Swapping side chains in a nanobody against a bacterial DUF5619 protein

The target is a bacterial DUF5619 domain-containing protein: MTTCPVLTREMLPEPVDLLLADEALDFSRAKKAAEQRARELCTEPMLLAWHDRAAGRSSPDIVCCREDLPSWLAYGLSRGGDLIIDINDEAFVFVYRRV

The starting binder is a nanobody, numbered sequentially along its chain: QVQLVESGGGLVQPGGSLRLSCVASGFTISSDSGSFTGWFRQAPGKEREGLSRISGGSDGSTSYSDSVKGRFTISRDNAKNTVYLQMNSLKPEDTAVYYCARWYPDVSRGTLKAYWGQGTQVTVSS

All structures and binding effects here are model predictions, and experiments might show otherwise.

The first variant makes the swap W103F in the binder's CDR3, where the tryptophan lies against target loop residues A21, D22 and E23. The swap is expected to leave affinity about the same, so the starting design remains the incumbent, the best so far. The smaller ring keeps only A21, but new contacts elsewhere, including binder T111 against target D26, may compensate.

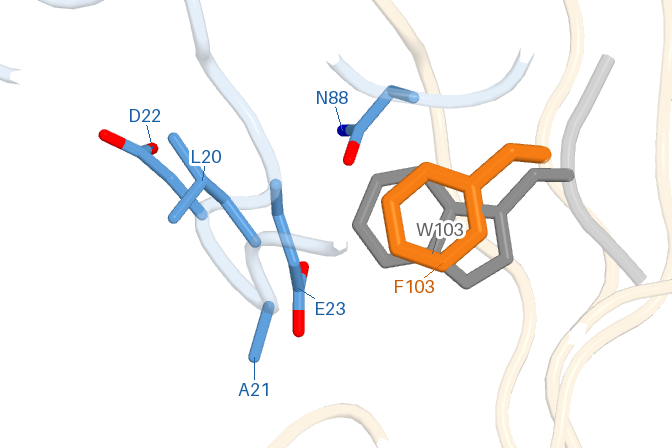
W103F, with the old side chain in gray, the new one in orange, and target L20, A21, D22, E23 and N88 in blue. Only one of the repeated predictions is pictured each time, with dashes for its possible hydrogen bonds; some don't hold up in repeat predictions, and the text doesn't count them.

The next variant combines F36H in CDR1 with W103V and L112Y in CDR3. Binder F36 touches target L19, N88 and D89, W103 lies along target A21 to E23, and L112 meets target N88 and A91. The result is a predicted loss of affinity. The binder shifts, leaving H36 without a steady partner, V103 on target D22, and Y112 on target D22 and A54. Lost packing may be responsible, but no one swap can be blamed.

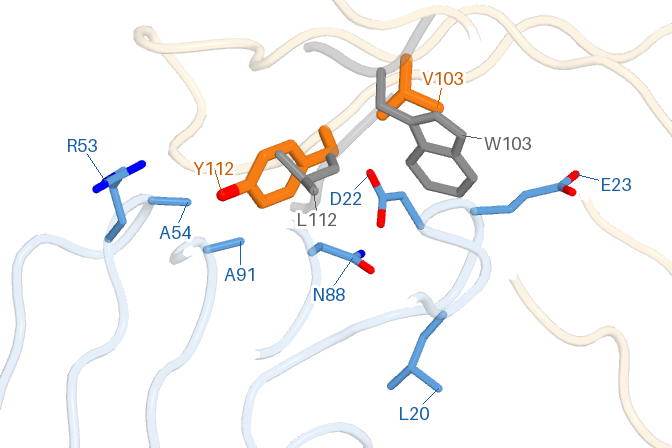
L112Y and W103V, with target D22, E23, A54, N88 and A91.

S55R replaces a CDR2 serine that hydrogen-bonds to target D89. It is predicted to improve binding, and this variant becomes the incumbent. The arginine lies against target R9 and D89 and forms salt bridges with D89 and E90. A long, positive side chain probably suits this acidic loop well enough to offset having another arginine nearby.

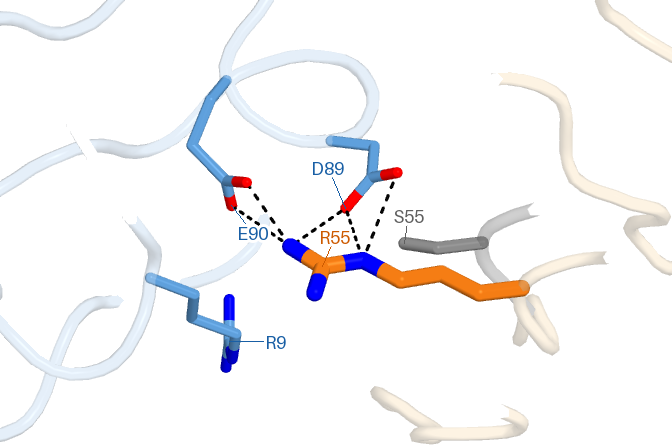
S55R, with target R9, D89 and E90.

G34Y and F36S in CDR1 then come together with R53T in CDR2. Binder G34 has no steady contact, and F36 covers target L19, N88 and D89. Binder R53 touches target L19 and forms a salt bridge with D89, but sits near the like charge of target R9. Against the incumbent, the variant is computed to bind better, and all three swaps are carried forward.

The binder settles into a new pose. Its Y34 meets target V6 and the target's own R53, while binder S36 and T53 both hydrogen-bond to target D89. Binder R55 adds a salt bridge to target D86, and binder W103 leaves target A21 to E23. Less crowding and charge repulsion around the acidic loop may help, though the swaps' contributions cannot be separated.

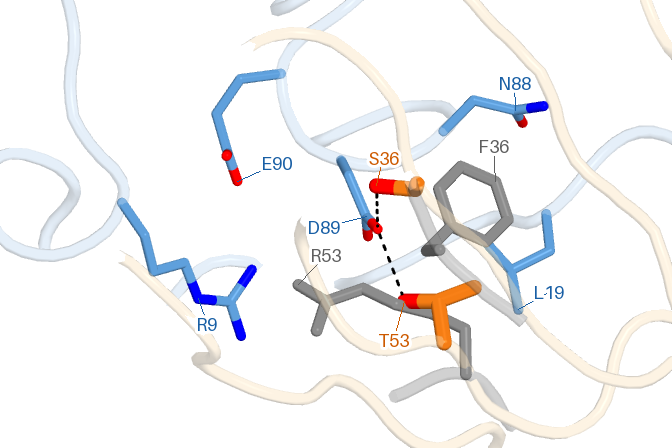
R53T and F36S, with target R9, L19, N88, D89 and E90.

P105A changes a CDR3 proline that now rests on A54 in a target helix. Under this swap, predicted affinity goes down. Alanine still reaches A54, although binder T53 loses its packing against target D89. The local contacts explain little, but proline's rigidity may help hold CDR3 in shape.

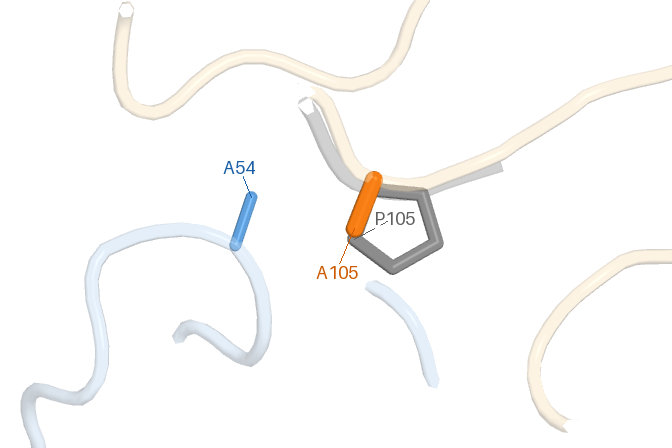
P105A, with target A54.

T111F alters a CDR3 threonine lying along target strand residues A24, L25 and D26. Modelled binding afterward is about the same, and the incumbent stays. The ring touches A24 and D26 but not L25, so its extra bulk seems to buy nothing.

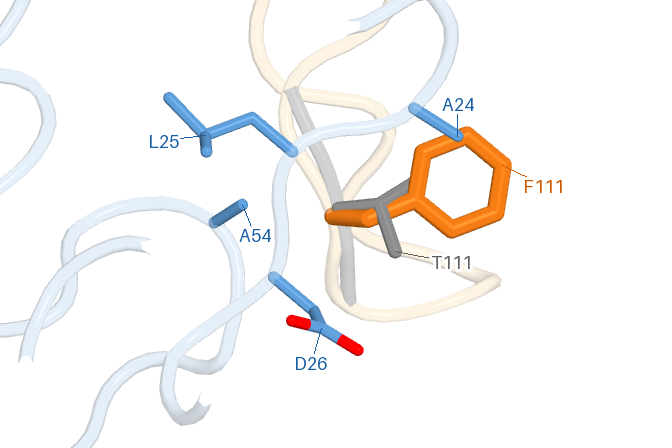
T111F, with target A24, L25, D26 and A54.

L112M replaces the neighboring leucine, which fits against target L25, N88 and A91 and shares a backbone hydrogen bond with L25. The swap is expected to lower affinity. Methionine preserves the backbone bond but packs only against A91, and binder T53 loses its packing against target D89. Branched leucine probably fills this site better than a flexible, unbranched chain.

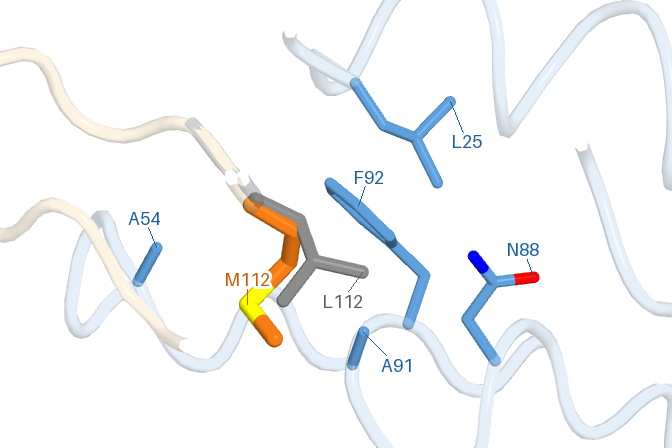
L112M, with target L25, N88, A91 and F92.

W103F returns in the shifted pose, where the tryptophan touches target L19 and N88 and hydrogen-bonds to the N88 backbone. The variant gives a predicted gain in affinity and becomes the incumbent. Phenylalanine only grazes target L20, D22 and N88, while binder R55 gains packing against target E90 and binder T53 loses it against target D89. These contacts do not readily explain the gain, though a smaller ring may let its neighbors settle. The same swap was neutral in the starting design, so its effect depends on its surroundings.

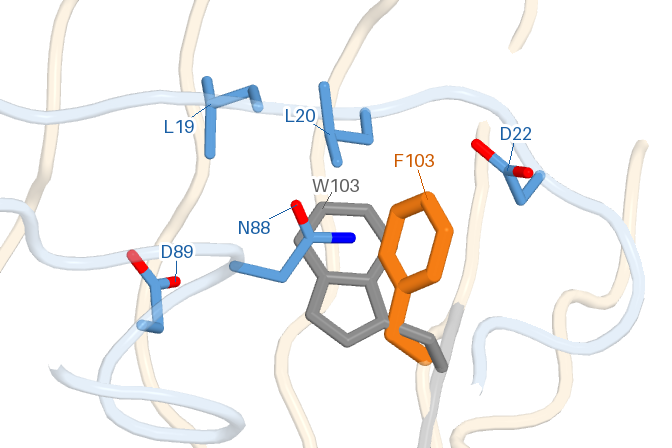
W103F, with target L19, L20, D22, N88 and D89.

T53V changes the CDR2 threonine that touches target L19 and hydrogen-bonds to target D89. It weakens modelled binding. Valine contacts both residues but cannot make the hydrogen bond, and contacts around binder Y34 and R55 rearrange. Since threonine and valine are close in size, the likely cost is putting a methyl group in place of a hydroxyl beside a carboxylate.

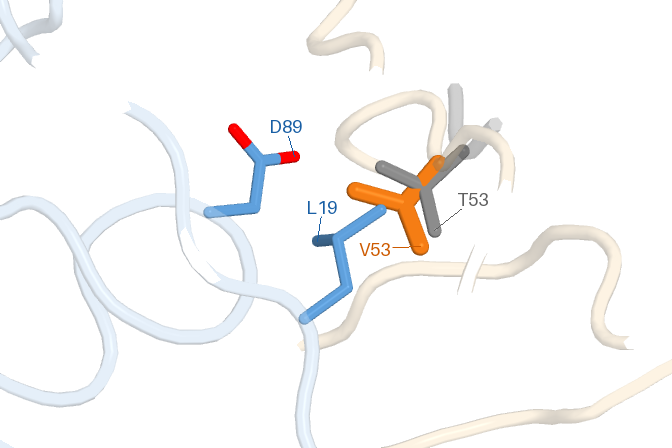
T53V, with target L19 and D89.

T111I revisits the binder threonine on target A24, L25 and D26. Predicted binding is comparable to that of the incumbent, which stays. Isoleucine keeps the same partners, suggesting that this threonine's hydroxyl is dispensable.

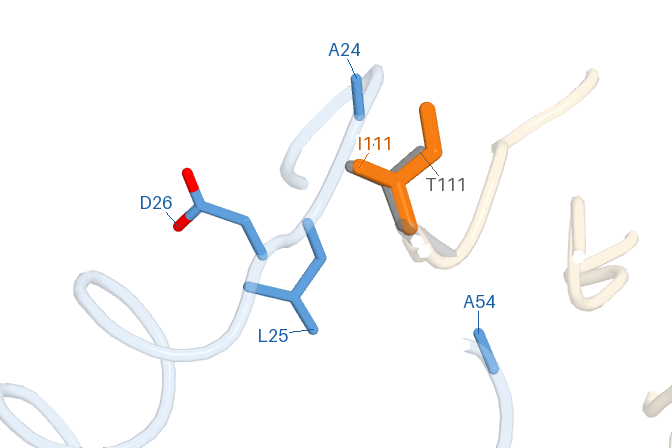
T111I, with target A24, L25, D26 and A54.

Y34F removes the hydroxyl from the CDR1 tyrosine that leans on target V6 and R53. Under this swap, computed affinity holds steady, and the incumbent is retained. Phenylalanine makes the same contacts, so the hydroxyl appears to add little.

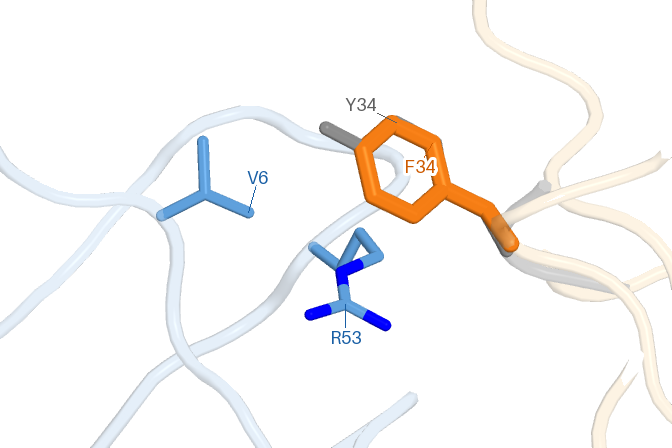
Y34F, with target V6 and R53.

V107Y enlarges a CDR3 valine that just brushes target A54. Binding afterward is predicted to be much the same, and the swap is not kept. Tyrosine rests against A54 and binder F103 gains packing with target N88, but binder R55 loses its packing with target E90. These changes may cancel.

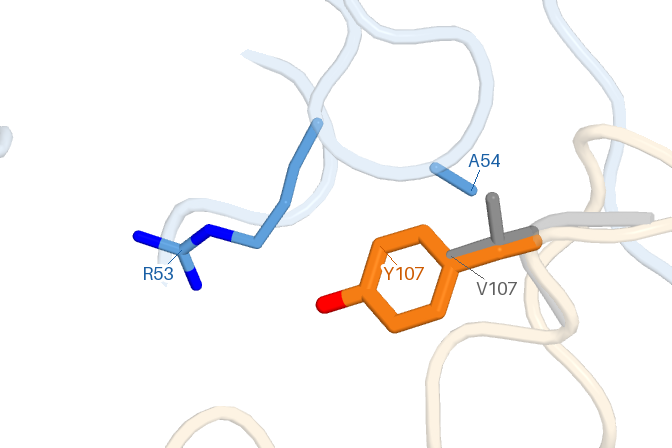
V107Y, with target R53 and A54.

Y34Q puts a polar, flexible chain in place of the binder ring on target V6 and R53. It is expected to leave affinity essentially intact, and the tyrosine stays. Glutamine trades the packing for a backbone-mediated hydrogen bond with target R53. An aromatic ring therefore seems optional here, even though it arrived as part of an improvement.

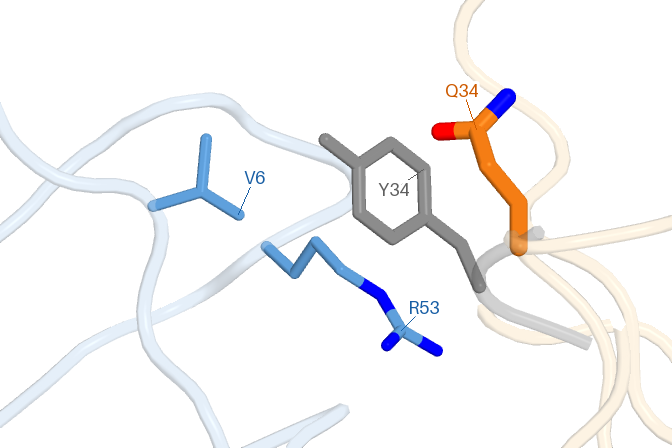
Y34Q, with target V6 and R53.

L112F places a ring where the binder's leucine meets target L25, N88 and A91. This variant brings a predicted loss of affinity. The backbone bond to L25 survives, but the side chain now touches target R53 and A91, and binder Y34 loses its packing. Like methionine and tyrosine before it, phenylalanine does not pack against target L25 or N88, which suggests that leucine's shape matters more than hydrophobicity alone.

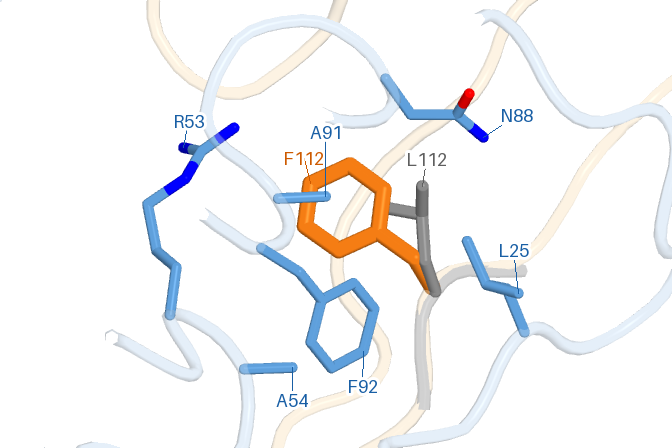
L112F, with target L25, R53, N88 and A91.

A114Y replaces a CDR3 alanine that touches target E23 and pairs with it backbone to backbone. The swap has little effect on predicted binding and is not adopted. Tyrosine lies along target A21 to E23 and hydrogen-bonds to target N88 and the backbones of L20 and D22. However, the E23 backbone bond goes, and binder framework residue F40 leaves target L19 and L20. The new contacts apparently only make up for those lost.

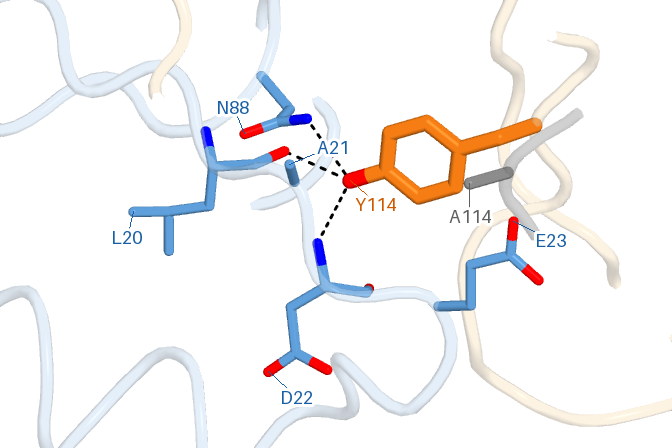
A114Y, with target L20, A21, D22, E23 and N88.

R55L changes the CDR2 arginine that lies against target R9, D89 and E90 and forms salt bridges with D86, D89 and E90. Compared with the incumbent, predicted binding is far worse. Leucine retains only packing with D89. The likely reason is that a hydrocarbon offers the acidic cluster no opposite charge.

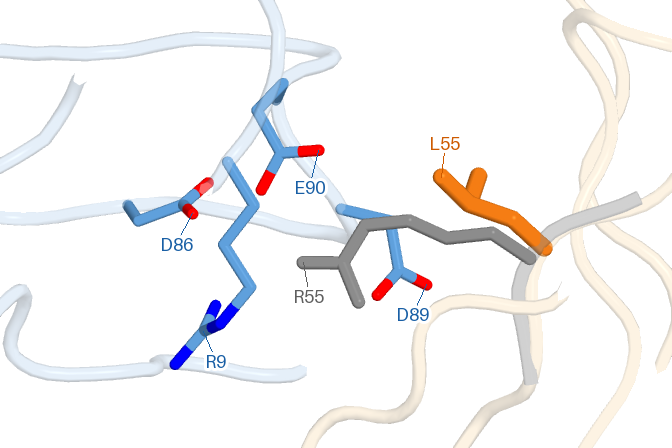
R55L, with target R9, D86, D89 and E90.

R55G puts glycine in place of the same arginine bridging target D86, D89 and E90. Under this swap, computed affinity falls steeply. Glycine scarcely reaches D89, and binder S36 loses its hydrogen bond to that residue. As with leucine, binder Y34 also leaves target V6. With a bulky neutral residue and a tiny one both faring so poorly, the missing salt bridges are the probable cause.

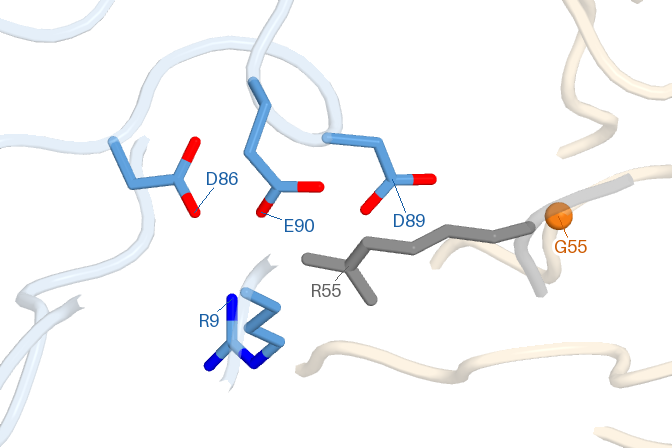
R55G, with target R9, D86, D89 and E90.

G110L adds a side chain to a CDR3 glycine that skims target helix residues A54 and A55. Modelled binding afterward is about the same, so the glycine stays. Leucine settles against A55, where there seems to be room for bulk but little reward.

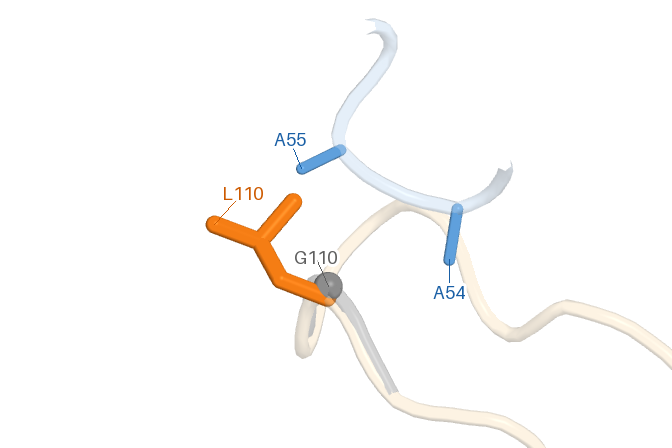
G110L, with target A54 and A55.

R55Y substitutes tyrosine for the binder arginine paired with target D86, D89 and E90. It is expected to lower affinity greatly. No reliable bound arrangement emerges, so its contacts cannot be described, but the outcome fits a need for positive charge here.

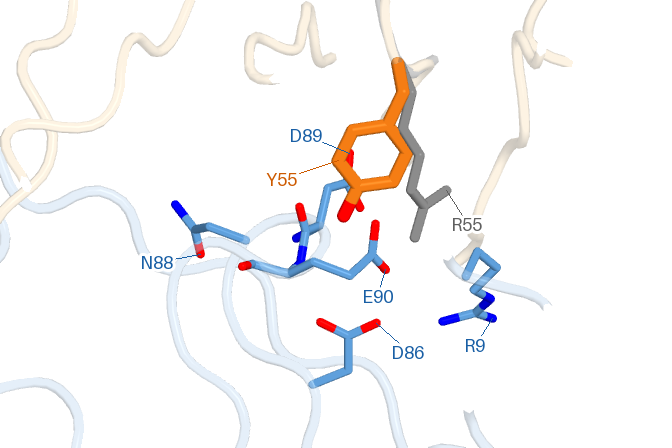
R55Y laid onto the incumbent's pose, with target R9, D86, N88, D89 and E90.

The best design overall carries G34Y, F36S, R53T, S55R and W103F. It is predicted to bind far better than the start, and its interface is modelled with confidence.

Its sequence is: QVQLVESGGGLVQPGGSLRLSCVASGFTISSDSYSSTGWFRQAPGKEREGLSTIRGGSDGSTSYSDSVKGRFTISRDNAKNTVYLQMNSLKPEDTAVYYCARFYPDVSRGTLKAYWGQGTQVTVSS

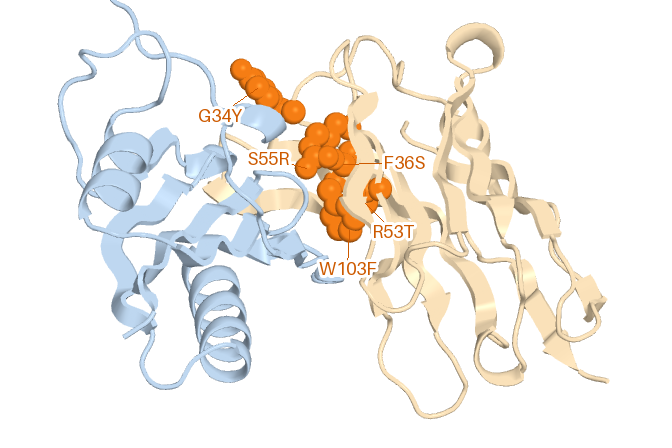
The whole final complex, with the target in pale blue, the binder in pale orange, and side chains that differ from the start as orange spheres.

Against this target, the predictions favor above all an arginine at binder position 55, reaching the acidic cluster of target D86, D89 and E90. Beside it they favor small hydroxyl-bearing residues that hydrogen-bond to target D89. The evidence is direct for binder T53, whereas S36 was introduced only in combination. In CDR3 they favor leucine at 112, fitted against target L25, N88 and A91, proline at 105, and, in the final pose, phenylalanine over tryptophan at 103. The modelled interface also includes backbone bonds from binder L112 and A114 to target L25 and E23, and packing by binder framework residues F40, R48 and W116 around target A21, though those framework positions were never varied.

Binder positions 34, 107, 110, 111 and 114 accept the alternatives tried singly with little predicted change, so extra bulk there is no sure route to tighter binding. The predictions argue against a neutral residue at 55, valine in place of threonine at 53, alanine in place of proline at 105, and methionine or an aromatic ring at 112.